User: The target is the molecular chaperone Hsp90 from an Oscillospiraceae bacterium.

Target sequence: MTAEKKNELVQAVLDAPSACPEFKECAKAYLEANEADKAEKAKILIAEAKEDISPIDGTIEFFASDMGKSFFGEEIAAQKLAHAKEIKAQGALYCDCPGCTAAKALIDNEEEFLA

Starting minibinder: DDEDEEMLEEIIELTQEVREAALEVDDDDDILQDFIWFAHHFYIRRKKGKKKKLESMYQNFKKKAEKILKKIKKKKKKKKKKTKKKKKKKKKKQ

In silico complex, binder last:
Amino acid sequence: MTAEKKNELVQAVLDAPSACPEFKECAKAYLEANEADKAEKAKILIAEAKEDISPIDGTIEFFASDMGKSFFGEEIAAQKLAHAKEIKAQGALYCDCPGCTAAKALIDNEEEFLA
Amino acid sequence: DDEDEEMLEEIIELTQEVREAALEVDDDDDILQDFIWFAHHFYIRRKKGKKKKLESMYQNFKKKAEKILKKIKKKKKKKKKKTKKKKKKKKKKQ
């Protein structure tokens, strides 16, 4: 994996509004690190991605809950719930929001990213 | 715990305020959706007991909510012709 491709994966974290602050801090630290430190920052970033990625069942629970209905209203919460169930039926293991998408891309390419 | 519950309640109130403001200007853009996803992730991490992450997320959320509400208020001034009363009888739950 080229350095440019690695930076693209990491930039997706910074561009994801749903990525938590610690995840974005790890991504920024990787991009700002000198060559001597990038390998360590990459390991920290992967660990954060694994910590932060949300299992699809948690997403389903949230949108089915009274809390999810309070945030979105019943109509939107039902639409998001149906979507989460649909992608789970198609084999998704994780929430497909921008932050989880960026996390999954890092996790799926971990070996090449750390190489 | 009481601090976690207080933070959660405040996030719910701010999320509802942002959502209501965005609906008044008929703005369904990615900003609102991404903001709501943030609240979703806060909820999940609260259930996992990630206390230190919750505080960091809460402070960042408050800053984001302020910025988004400012943008929406600016859009509201441009869309004055859209009245918040025009569809009070939208047949949503009453």

All structures and binding effects here are computed predictions, not laboratory measurements.

The first candidate makes the binder replacements K53N and N60L. Lys53 touches target Glu22 and forms salt bridges with Glu48 and Asp52, while Asn60 rests on target Pro21. What happens?

Expert: It ranks worse than the start, and no reliable bound arrangement emerges. Losing a positive charge beside acidic target residues is a plausible cause, though N60L may contribute.

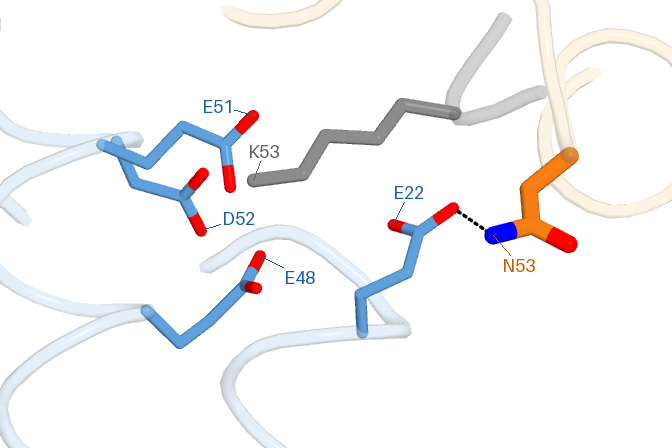
K53N near target Glu22, Glu48 and Asp52, with the old side chain gray, the new one orange and target residues blue. The close-ups each come from a single predicted structure, whose polar contacts are dashed; a bond that most other predictions lack is treated as absent in the text.

User: What about Y43W? Tyr43, on the binder's second helix, lies against target Phe62 and Met67.

Expert: Predicted binding is about the same, so the start remains the running best. Tryptophan keeps both partners and adds target Glu61, but binder Trp37 loses target Cys95, perhaps offsetting that gain.

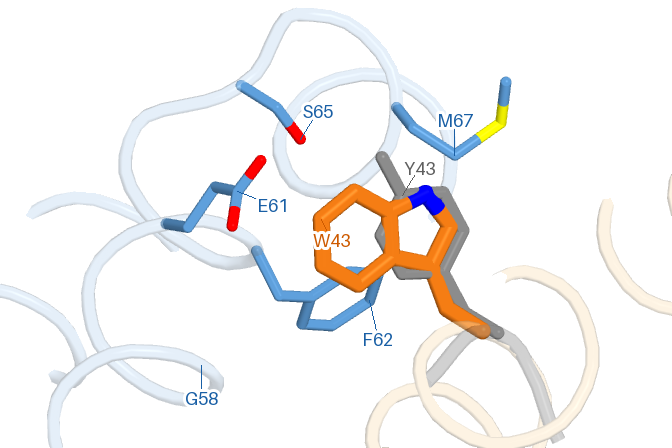
Y43W beside target Glu61, Phe62 and Met67.

User: And W37D with H40M? On that helix, Trp37 touches target Ser18, Cys95 and Cys97, and His40 meets target Thr59, Phe62 and Cys95.

Expert: The ranking hardly moves, and the pair is not kept. Asp37 retains only Ser18, while Met40 holds histidine's partners and adds target Phe63. Lost and gained packing may cancel.

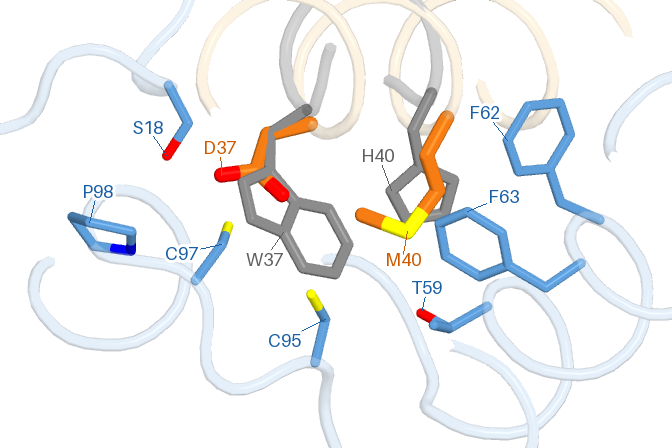
W37D and H40M among target Ser18, Phe62, Phe63 and Cys95.

User: How do R45P and K93L fare? Binder Arg45 forms a salt bridge with target Asp52, while binder Lys93 has no lasting target contact.

Expert: Predicted binding is weaker, with the binder's placement uncertain, so both are dropped. Proline removes the charge and probably disturbs the second helix, making it the likelier cause.

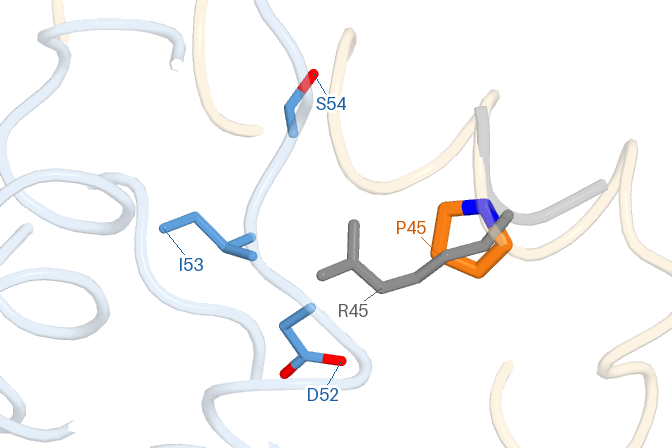
R45P near target Asp52, Ile53 and Ser54.

User: What does Y43F do to the binder's contact with target Phe62 and Met67?

Expert: The modelled interaction is essentially unchanged, and tyrosine stays. Phenylalanine touches the same pair, suggesting that the hydroxyl matters little here.

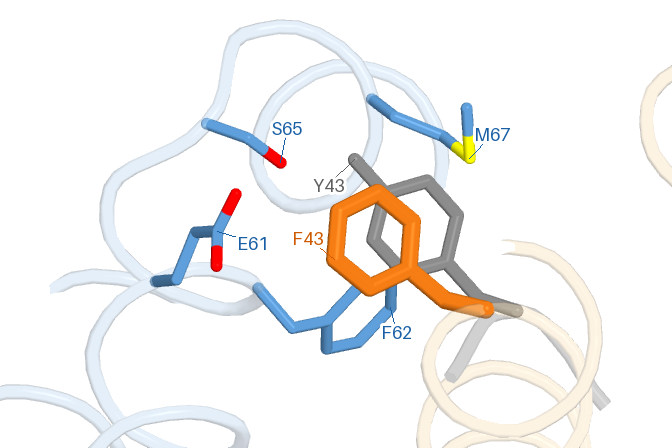
Y43F beside target Phe62 and Met67.

User: Ile12, on the binder's first helix, leans on target Phe71. What comes of I12F?

Expert: It ranks about level with the running best and is set aside. The ring touches target Ser70 and Phe71, and binder Gln16 gains a hydrogen bond to the Phe71 backbone. Extra contacts evidently need not improve a prediction.

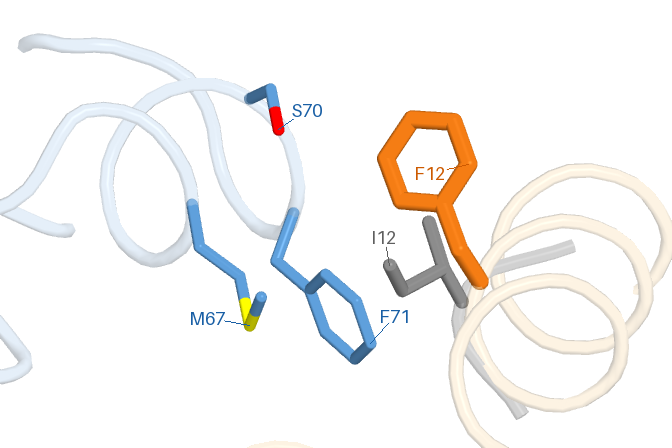
I12F near target Met67, Ser70 and Phe71.

User: Suppose I36Y comes with Y43L. Binder Ile36 sits against target Phe72, and Tyr43 against target Phe62 and Met67.

Expert: That candidate ranks worse and is discarded, with no dependable placement on the target. Tyrosine might crowd Phe72, or leucine might cover the hydrophobic patch less well than a ring.

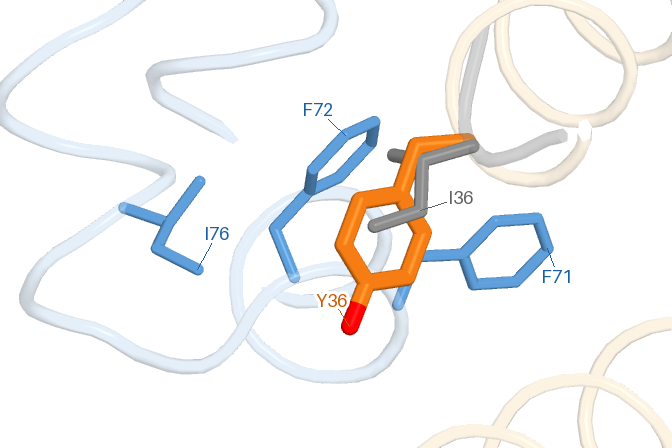
I36Y near target Phe71, Phe72 and Ile76.

User: What about K93R, at the end of the binder's third helix, where lysine has no regular target partner?

Expert: Predicted binding holds steady, and the running best stands. Arginine keeps the charge and likewise finds no partner, as expected away from the interface.

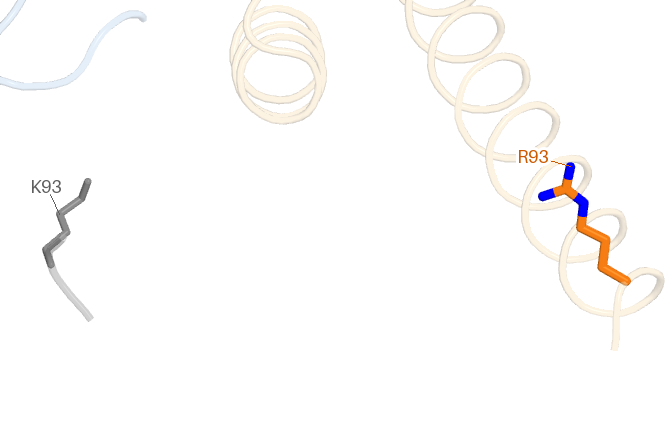
K93R, with the old binder overlaid on the new pose and no target residue near enough to draw.

User: And A39E with K50R? Binder Ala39 touches target Phe71, and Lys50, in a binder loop, forms a salt bridge with target Glu51.

Expert: The modelled interaction gets weaker, so neither is retained. The new contacts cannot be assigned reliably. A carboxylate beside a hydrophobic ring seems more disruptive than exchanging two positive residues, but neither replacement is isolated.

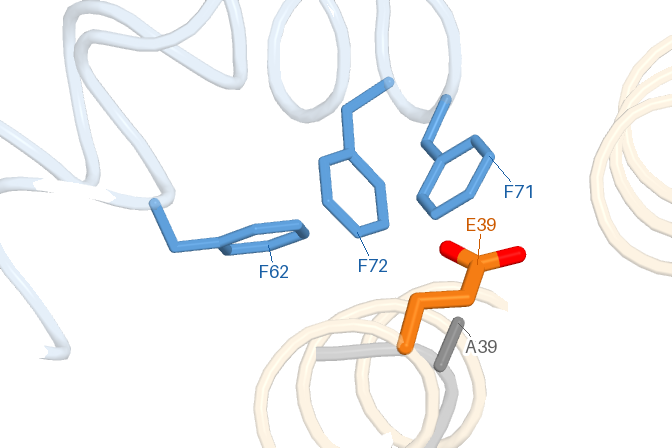
A39E among target Phe62, Phe71 and Phe72.

User: What follows from R19Y with H40M? Binder Arg19 lies against target Phe72 and hydrogen-bonds to its backbone. His40 touches target Thr59, Phe62 and Cys95.

Expert: Predicted binding is stronger, and this becomes the running best. Tyr19 has no persistent contact, while Met40 keeps histidine's partners. Binder Tyr43 and Lys47 gain packing against target Glu61, Arg45 trades its Asp52 salt bridge for a hydrogen bond to target Ser54, and Trp37 loses target Cys95. Flexible, nonpolar methionine may suit this largely hydrophobic site, although its earlier pairing with W37D brings no gain, so the credit is unresolved.

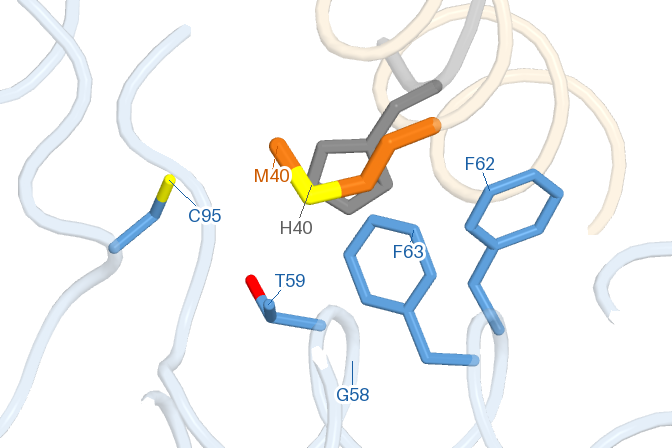
H40M among target Thr59, Phe62, Phe63 and Cys95.

User: Ile44, on the binder's second helix, rests over target Gly58. How does I44F compare?

Expert: It ranks worse, so isoleucine stays. Phenylalanine adds target Phe62, but amid other shifts, binder Arg45 and Lys64 lose hydrogen bonds to target Ser54 and Pro17, respectively. Glycine allows helices to approach closely, and a bulky ring may upset that fit.

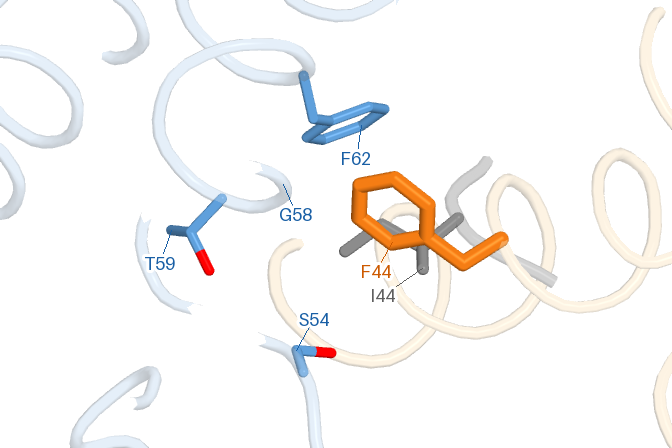
I44F near target Ser54, Gly58 and Phe62.

User: What of D34T with A39M? Binder Asp34 grazes target Pro17, and Ala39 now touches target Phe72.

Expert: There is no appreciable change in rank, and neither carries forward. Thr34 makes no stable contact, while Met39 reaches target Phe62, Met67 and Phe72. The site seems to accommodate a larger nonpolar side chain without clear benefit.

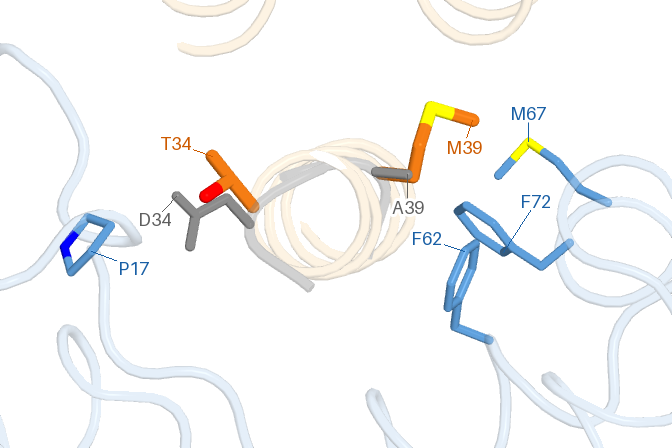
D34T and A39M with target Pro17, Phe62, Met67 and Phe72.

User: And D34H alone, at that glancing contact with target Pro17?

Expert: Predicted binding is much the same, leaving Asp34 in place. Histidine settles against Pro17 and binder Ala39 gains target Phe62, but these contacts apparently add little.

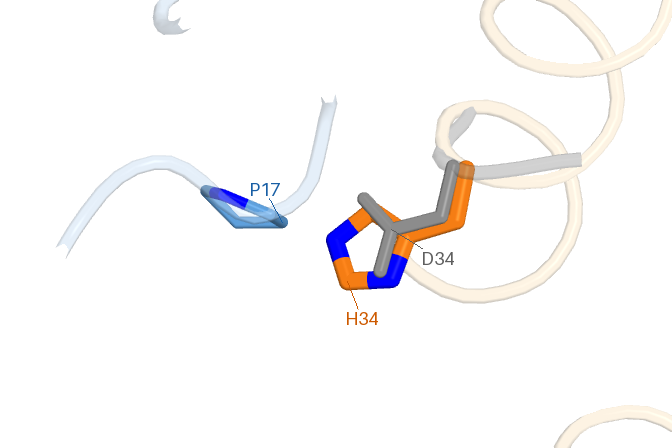
D34H beside target Pro17.

User: How about M40T with K47A? Binder Met40 contacts target Thr59, Phe62 and Cys95, and Lys47 forms a salt bridge with target Glu61.

Expert: The modelled interaction gets far weaker, and both are rejected. No trustworthy bound structure results. Short, branched threonine probably underfills methionine's site, while alanine cannot pair with glutamate. Either loss could dominate.

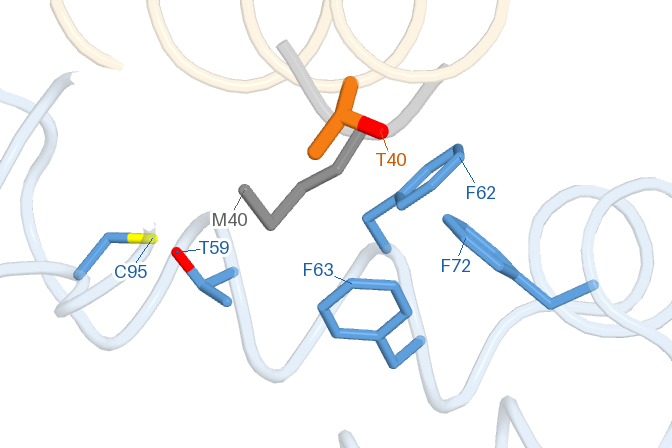
M40T among target Thr59, Phe62, Phe63 and Cys95.

User: What happens with I12R, where the binder's isoleucine touches target Phe71?

Expert: This candidate ranks better and becomes the running best. Arginine still meets Phe71, binder Ala39 gains target Phe62, and Lys50 hydrogen-bonds to the target's Glu51 backbone, while Arg45 loses its bond to target Ser54. Arginine may pack with its stem and leave its charge in water, which isoleucine and phenylalanine cannot do, but the contacts do not clearly explain the gain.

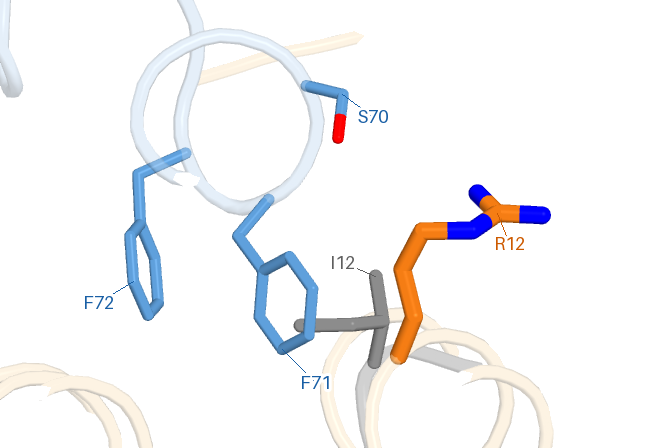
I12R near target Ser70, Phe71 and Phe72.

User: And T15S with W37D? Binder Thr15 only brushes target Phe72, while Trp37 touches target Ser18, Cys97 and Pro98.

Expert: The modelled interaction gets stronger, and both join the running best. Ser15 fits against target Phe71 and Phe72, while Asp37 keeps only Ser18. Binder Arg12 gains target Ser70, and Gln16 hydrogen-bonds to the target backbone at Ser70 and Phe71, although Ala39 loses Phe72 and Lys50 its backbone bond. Smaller serine may let the first helix sit closer, but its effect cannot be separated from that of W37D.

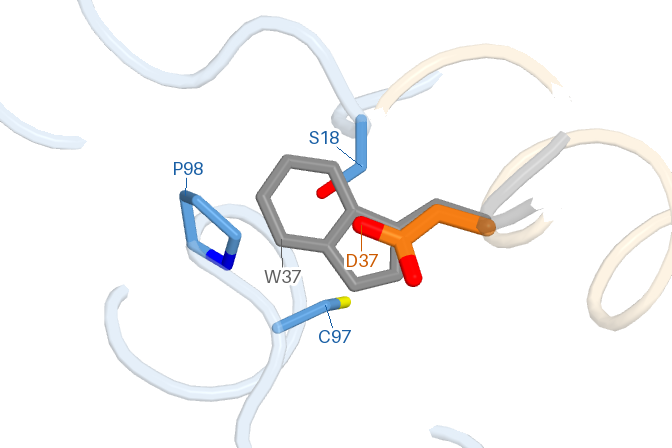
W37D near target Ser18, Cys97 and Pro98.

User: Which design is best overall?

Expert: The one carrying I12R, T15S, R19Y, W37D and H40M. It ranks far better than the start, and its interface is confidently predicted.

Its sequence: DDEDEEMLEEIRELSQEVYEAALEVDDDDDILQDFIDFAMHFYIRRKKGKKKKLESMYQNFKKKAEKILKKIKKKKKKKKKKTKKKKKKKKKKQ

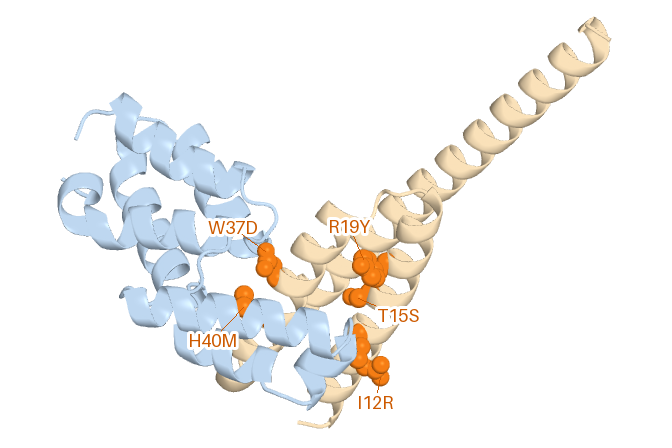
The final complex, with the target pale blue, the binder pale orange and the changed side chains as orange spheres.

User: What does this target want from a binder?

Expert: The predictions favor close coverage of the target's hydrophobic Phe62, Phe63, Met67, Phe71 and Phe72. The binder's first helix supplies Leu8, Ile11, long Arg12, small Ser15 and Tyr19, which touches Phe72 in the final complex, while Gln16 bonds to the target backbone. The second helix supplies nonpolar Leu32, Phe35, Ile36, Ala39 and Met40, an aromatic ring at 43, and isoleucine over target Gly58. Position 37 does not need tryptophan.

Around that patch, the predictions favor keeping binder Arg45, Lys47, Lys50 and Lys53 facing the target's acidic Glu48, Glu51, Asp52 and Glu61. They disfavor phenylalanine at binder position 44. On the less certain evidence of paired replacements, they also argue against tyrosine at 36, glutamate at 39, threonine at 40, leucine at 43, proline at 45, and removing those positive charges.